# Fitting a nanobody to YhjD

The nanobody covers a surface of YhjD, from Bacillaceae, where strands bearing exposed phenylalanines meet a helix rich in charged side chains.

Target sequence: MRYLNEDELRLASRFLFLSMAITVIKQDLELIEQEKIFKIKEPYLRLLQKMQHVATIERRHLRKQMTDQHLQVITYEKTDSFTSFLFICKGKEEKRNYFNPAIRKKVEIIIHELMQTVAAPSRV

Starting nanobody: QLQLVESGGGLVQAGGSMRLSCAASGSITGYWMGWHRQAPGKQRELVAAIHDDRTDYDDSVKGRFTISRDNTKNTVYLQMNSLKVEDTAVYYCARYDEERGEFAYWGQGTQVTVSS

Here is the predicted structure of the unmutated complex.
Amino acid sequence: MRYLNEDELRLASRFLFLSMAITVIKQDLELIEQEKIFKIKEPYLRLLQKMQHVATIERRHLRKQMTDQHLQVITYEKTDSFTSFLFICKGKEEKRNYFNPAIRKKVEIIIHELMQTVAAPSRV
Amino acid sequence: QLQLVESGGGLVQAGGSMRLSCAASGSITGYWMGWHRQAPGKQRELVAAIHDDRTDYDDSVKGRFTISRDNTKNTVYLQMNSLKVEDTAVYYCARYDEERGEFAYWGQGTQVTVSS
Repeated sequence: MRYLNEDELRLASRFLFLSMAITVIKQDLELIEQEKIFKIKEPYLRLLQKMQHVATIERRHLRKQMTDQHLQVITYEKTDSFTSFLFICKGKEEKRNYFNPAIRKKVEIIIHELMQTVAAPSRV
Repeated sequence: QLQLVESGGGLVQAGGSMRLSCAASGSITGYWMGWHRQAPGKQRELVAAIHDDRTDYDDSVKGRFTISRDNTKNTVYLQMNSLKVEDTAVYYCARYDEERGEFAYWGQGTQVTVSS
């Protein structure tokens, strides 16, 4: 049963997938810092750190918007092919069952956006 | 409104092969298309999915089933080889709706029966 309007779904979905991208970036930062396979780490660490910073600022903004609209999204269940999320708006609940390869693609797109953002010339 | 029509089902002996087709009334380019199946008394499960050059298979069918497509005919295929009795089910074609986050467009299904 669908309770979220288009704007609410867009907001909650962006928060959800941006949060996943932040988790991926954090895990990659930890792996790169611990691994001895890299001969020169610093440019990769700085790139990922900048991406993490930009993403965290956006997530803070999104979290405020979600709170103001009484909107939450939480992970409900994971299987090999699907991940269910529970969308909660003003006390009403809506479950959505996302196809895992499609989730991966959305997260990849966000990571590419972040890379482009941190590569852009500085604003004055 | 998108329509999906499955065909190619029927009766086949274990070890045999069968090819299912799914004709779409609209474009399948740029969408995840999937074959799902539902055995009697069980929940519908994803069998295989395809998006452009990417495929995804359930472990139970890897190496036996091949999903493919023909964008010029807006048609998705499921080649099923080395069929087992446990492959008996109604097979459904579906298209994923990325905005809704679900397989949202479904065919009516085609019965596949594998006899021992």

Residues are numbered sequentially along each chain, without an antibody numbering scheme. All structures and effects on binding are computed predictions, not measurements.

At the start, the binder's W32, L46, A49, D56, Y96 and F103 gather around target F99, while its CDR3 loop also reaches target R2 and R96. Each candidate is made from the running best, initially this design, and its substitutions carry forward only if it ranks higher.

## CDR3 and the contacts around target F99

In which direction does G101I push predicted binding? Downward. Binder G101, in CDR3, lightly brushes target N97 and Y98, and with isoleucine there the nanobody cannot be placed reliably. A branched side chain may crowd the target strand, or the loop may need a backbone shape that glycine adopts more easily.

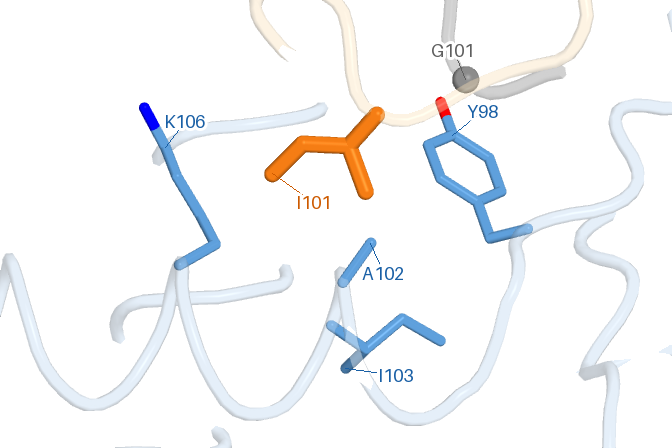
G101I beside target Y98, A102, I103 and K106, with the old side chain gray, the new one orange and target residues blue. Each close-up shows one of several predicted models, with close polar atoms joined by dashes; the discussion ignores those that don't recur across predictions.

Is it true that R54Q, G101Y and E102M would leave binding unaffected? No, binding is predicted to drop, and the new contacts are uncertain. Glutamine removes a positive charge near target K105, but methionine cannot keep binder E102's salt bridge to target R2, and tyrosine adds bulk in place of glycine. Any of the three could contribute.

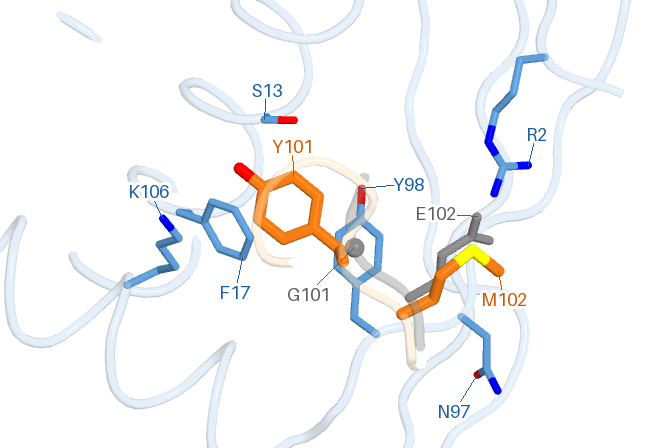
G101Y and E102M with target R2, N97, Y98 and K106.

Is the candidate with R100E and F103E a better binder than the running best? No, it is predicted to be poorer, with no dependable binding geometry. Binder R100 makes a backbone hydrogen bond to target R96, and binder F103 rests against target F82 and F99. Glutamate could keep a backbone bond, but its charge probably suits those aromatic rings badly.

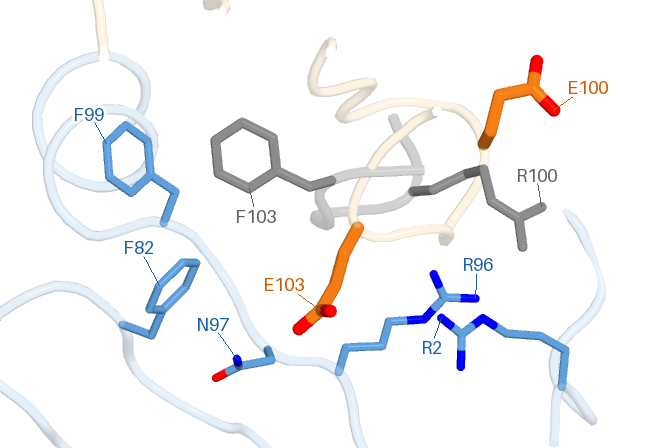
F103E and R100E, laid onto the earlier design's pose, with target R2, F82, R96 and F99.

What happens to affinity when W32D and R54L are introduced? Predicted affinity falls. Binder W32, in CDR1, covers target F99, P101 and A102, a nonpolar patch that a small, charged aspartate is unlikely to match. The candidate's placement is unreliable, and the effect of leucine in CDR2, near target K105, cannot be separated out.

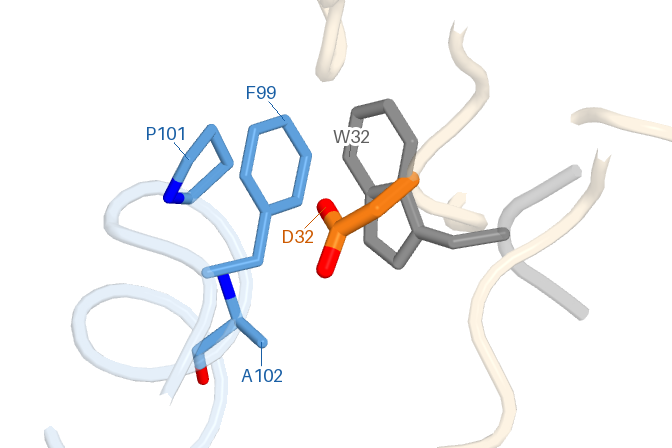
W32D with target F99, P101 and A102.

Which way do Y96H and R100Y move modelled binding? Downward, leaving no trustworthy arrangement to inspect. Binder Y96 lies against target F99 and A102 and hydrogen-bonds to the F99 backbone. The shorter histidine may not reach that partner, while tyrosine at binder position 100 may disturb the backbone bond to target R96.

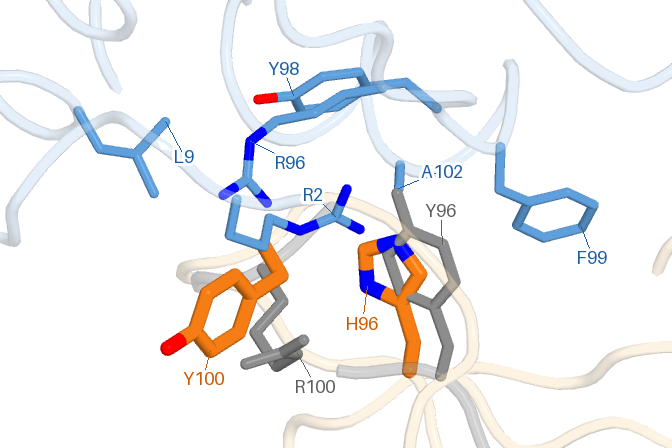
Y96H and R100Y with target R96, Y98, F99 and A102.

## The helix face and the neighboring loop

Would E98D leave binding unaffected? No, binding is predicted to rise, and this candidate becomes the running best. Binder E98, in CDR3, only grazes target K106, while aspartate grazes both A102 and K106. The same charge on a shorter side chain may fit better beside the helix, though such faint contacts explain little.

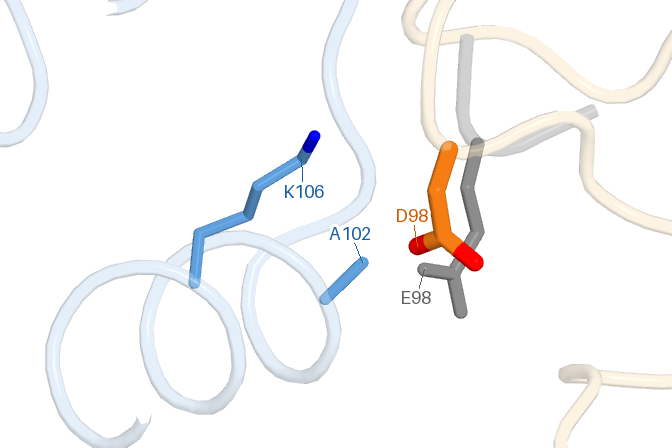
E98D with target A102 and K106.

Does the D56Y version bind better than the running best? No, they are predicted to be on par, so aspartate stays. Binder D56, in CDR2, contacts target F99 and P101. Tyrosine keeps F99 and exchanges P101 for packing and a hydrogen bond with S81 in a target loop, apparently an even trade.

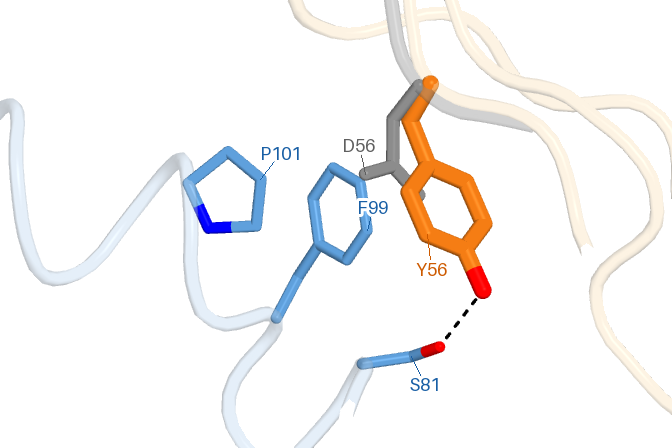
D56Y with target S81, F99 and P101.

What happens to affinity with D98Y? Predicted affinity falls sharply. The small acid beside target A102 and K106 becomes a large neutral ring, and the nanobody no longer has a well-defined placement. Added bulk, lost charge or both may be responsible beside this lysine-bearing helix.

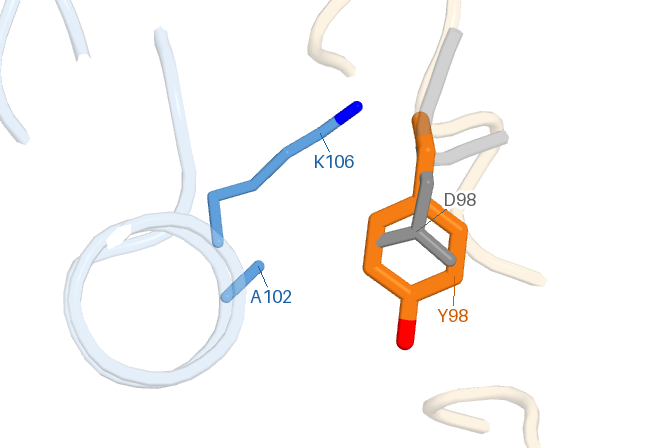
D98Y, laid onto the earlier design's pose, with target A102 and K106.

In which direction do R54Q and G101V push predicted binding? Downward. In the running best, binder R54 lies near target K105 but also forms a salt bridge with target E108, which glutamine cannot do. Valine adds a branch close to target N97 and Y98. The new contacts are unresolved, but the result fits a preference for glycine there.

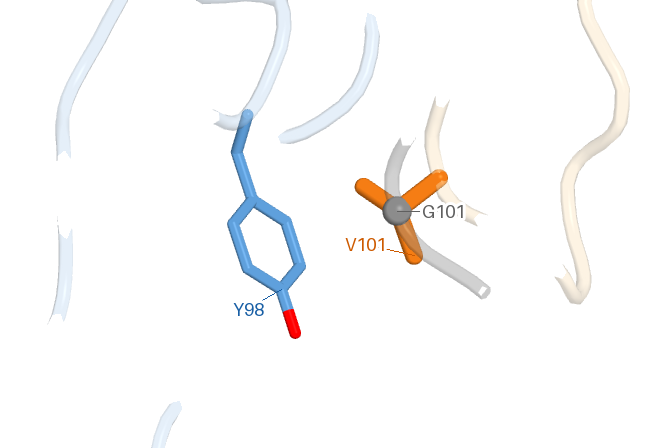
G101V with target Y98.

Is it true that W32F, H51Y and D56Y would leave binding unaffected? No, predicted binding rises greatly, and all three enter the running best. Binder F32 keeps tryptophan's partners and adds target K105. In CDR2, Y51 presses against that lysine, which histidine only skimmed, and Y56 rests on target F99.

Target K105 also gains a hydrogen bond from the binder's G30 backbone and a salt bridge with binder D98. Rings along the lysine's carbon chain and polar partners at its tip plausibly outweigh two costs: binder F103 leaves target F82, and binder R54 approaches the like-charged target R104. No single substitution can take the credit.

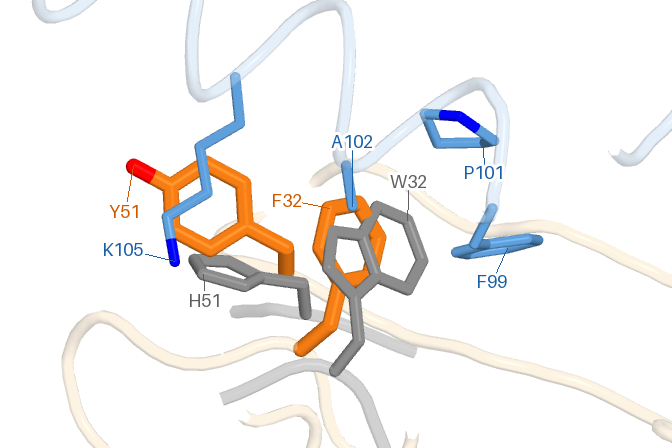
W32F and H51Y with target F99, P101, A102 and K105.

Is the candidate with F32W and D53E a better binder than the running best? Yes, it is predicted to be better, and both substitutions carry forward. Tryptophan covers target F99, P101 and A102 but gives up phenylalanine's contact with K105. Neither acid at binder position 53 touches the target consistently. The larger ring may cover the patch more fully, but the contacts do not explain the gain.

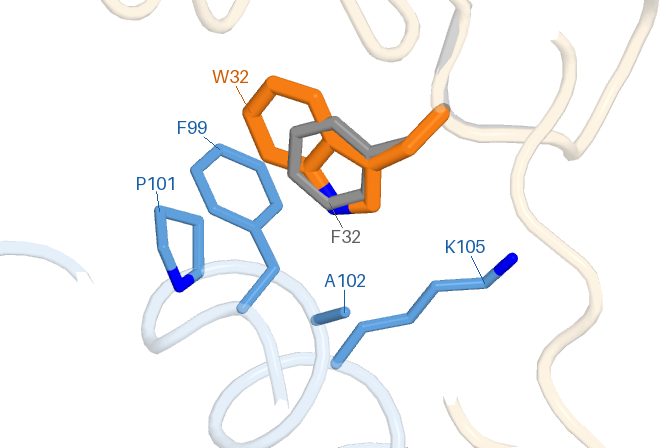
F32W with target F99, P101, A102 and K105.

## The charged rim around target K105

What happens to affinity when R54E is introduced? Predicted affinity falls. Arginine pairs with target E108 while sitting near R104, whereas glutamate bridges to target R104 and K105. Binder E99 also gains bonds to target R10 and Y98. However, binder G30 and D98 lose their hold on K105, which suggests that this arrangement is worth more than the new charge pairs.

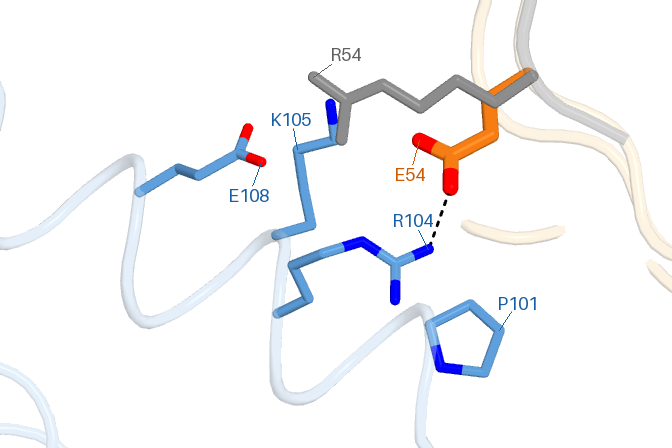
R54E with target P101, R104, K105 and E108.

Which way do G30R, D98E and E99H move modelled binding? Downward. Binder positions 30 and 98 keep their contacts with target K105. Histidine trades binder E99's salt bridge to target K106 for a hydrogen bond to target E6 and packing against E6, L9 and R10. Binder R100 also pairs with E6 but nears the positive target R96. The lost bridge or the longer acid at position 98 may be the cost, though neither is isolated.

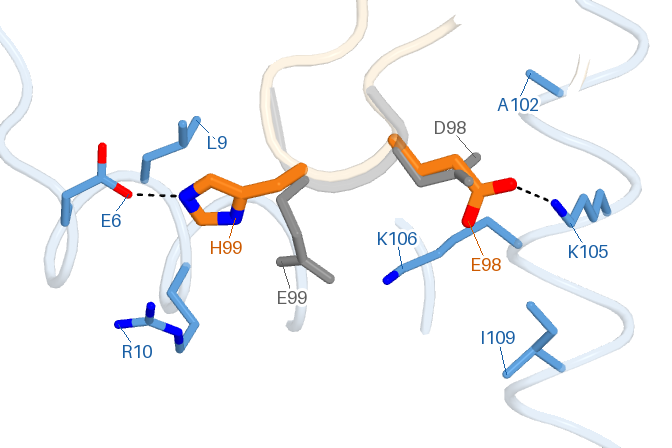
D98E and E99H with target E6, L9, R10, K105 and K106.

Would Y51D and R54S leave binding unaffected? No, binding is predicted to drop steeply. Neither new side chain keeps a lasting contact, so the ring against target K105 and the bridge to target E108 are both gone. Binder G30 and D98 also release K105. Binder F103 regains target F82, evidently too little to compensate.

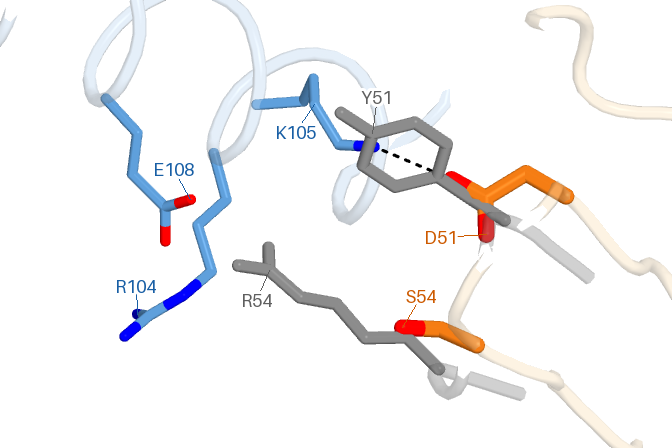
R54S and Y51D with target R104, K105 and E108.

## Backbone and side-chain contacts across the loops

Does the R100K version bind better than the running best? No, the two are predicted to be about equal, and arginine stays. Lysine keeps the backbone hydrogen bond to target R96 and avoids arginine's close approach to target R2. This suggests that the backbone matters more here than the choice of basic side chain.

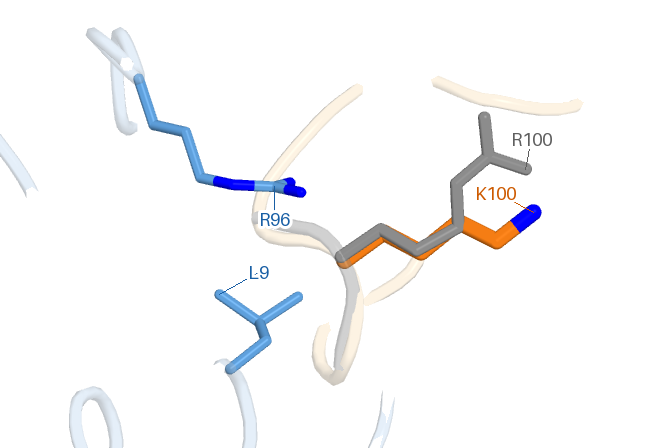
R100K with target L9 and R96.

What happens to affinity with Y31T and G101D? Computed affinity falls a long way, and the bound arrangement becomes uncertain. Binder Y31 has only a glancing contact with target K105, although its ring may help shape CDR1. Aspartate adds size and charge beside target N97 and Y98. Losing glycine is again a plausible cause, but threonine may share the blame.

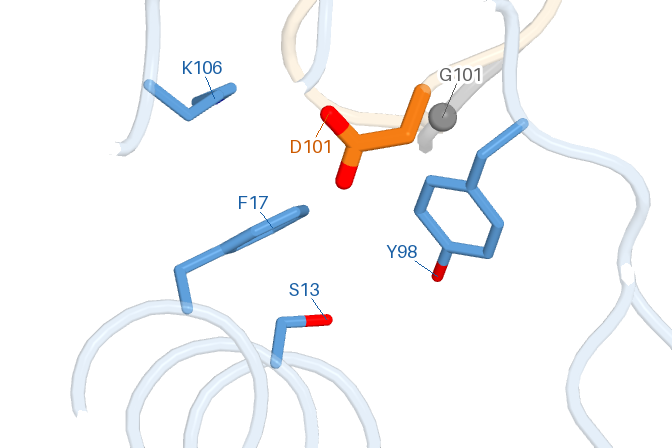
G101D with target S13, F17, Y98 and K106.

In which direction does G30N push predicted binding? Nowhere much, so glycine is retained. Asparagine makes the same backbone hydrogen bond to target K105. That bond needs no particular side chain, which probably explains why this CDR1 position accepts the change.

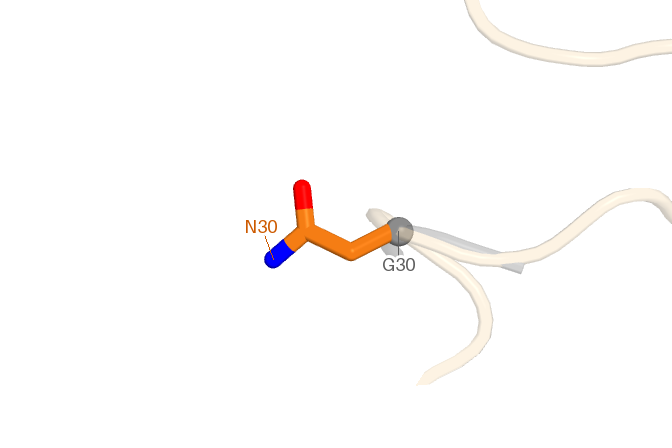
G30N, with no target residue close enough to be drawn.

Is it true that Y51D, E53G and R54E would leave binding unaffected? No, predicted binding drops greatly. Binder D51 forms a salt bridge with target K105, binder E54 forms one with target R104, and binder position 53 still has no stable contact. Yet tyrosine's packing, arginine's bridge to target E108 and binder D98's grip on K105 all disappear. Matching charges alone seems a poor replacement for enclosing the lysine.

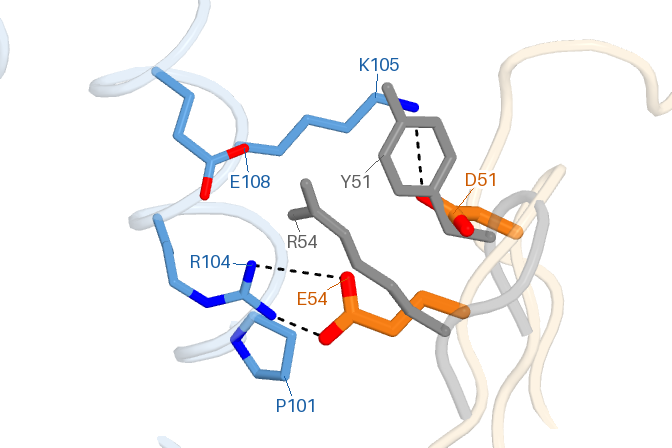
R54E and Y51D with target P101, R104, K105 and E108.

## What this surface wants from a binder

The best design overall is the candidate produced by F32W and D53E. It differs from the start by H51Y, D53E, D56Y and E98D and is predicted to bind far better, with moderate confidence in the modelled interface.

Its sequence: QLQLVESGGGLVQAGGSMRLSCAASGSITGYWMGWHRQAPGKQRELVAAIYDERTYYDDSVKGRFTISRDNTKNTVYLQMNSLKVEDTAVYYCARYDDERGEFAYWGQGTQVTVSS

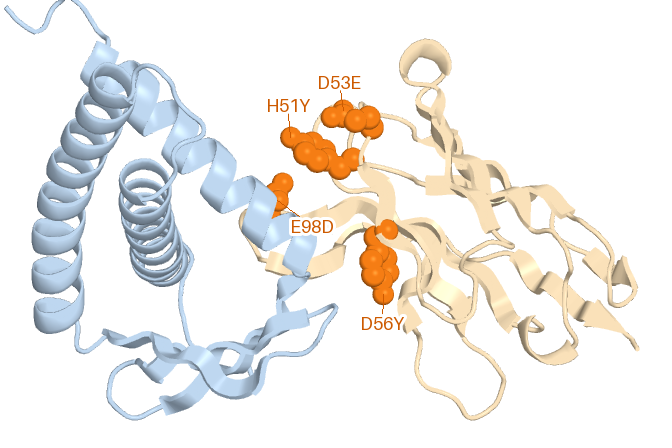
The whole final complex, with the target pale blue, the binder pale orange and side chains that differ from the start as orange spheres.

The predictions favor a nonpolar, largely aromatic cover over target F99, P101 and A102. Binder W32, L46, A49, Y56, Y96 and F103 supply it, with Y96 hydrogen-bonding to the F99 backbone and Y56 to target S81. They also favor enclosing target K105 with a ring at binder position 51, a short acid at 98 and the backbone at 30. Around the rim, binder R54, E99 and E102 pair with target E108, K106 and R2, respectively.

Binder positions 30 and 100, which bond through their backbones, tolerate asparagine and lysine, respectively. Position 101 is best left as glycine, since every candidate replacing it ranks lower. The predictions also argue against a bulky neutral ring at 98 and, on the evidence of combined substitutions, against acids at 32, 51 or 103. New salt bridges are best avoided when they come at the expense of the contacts enclosing target K105.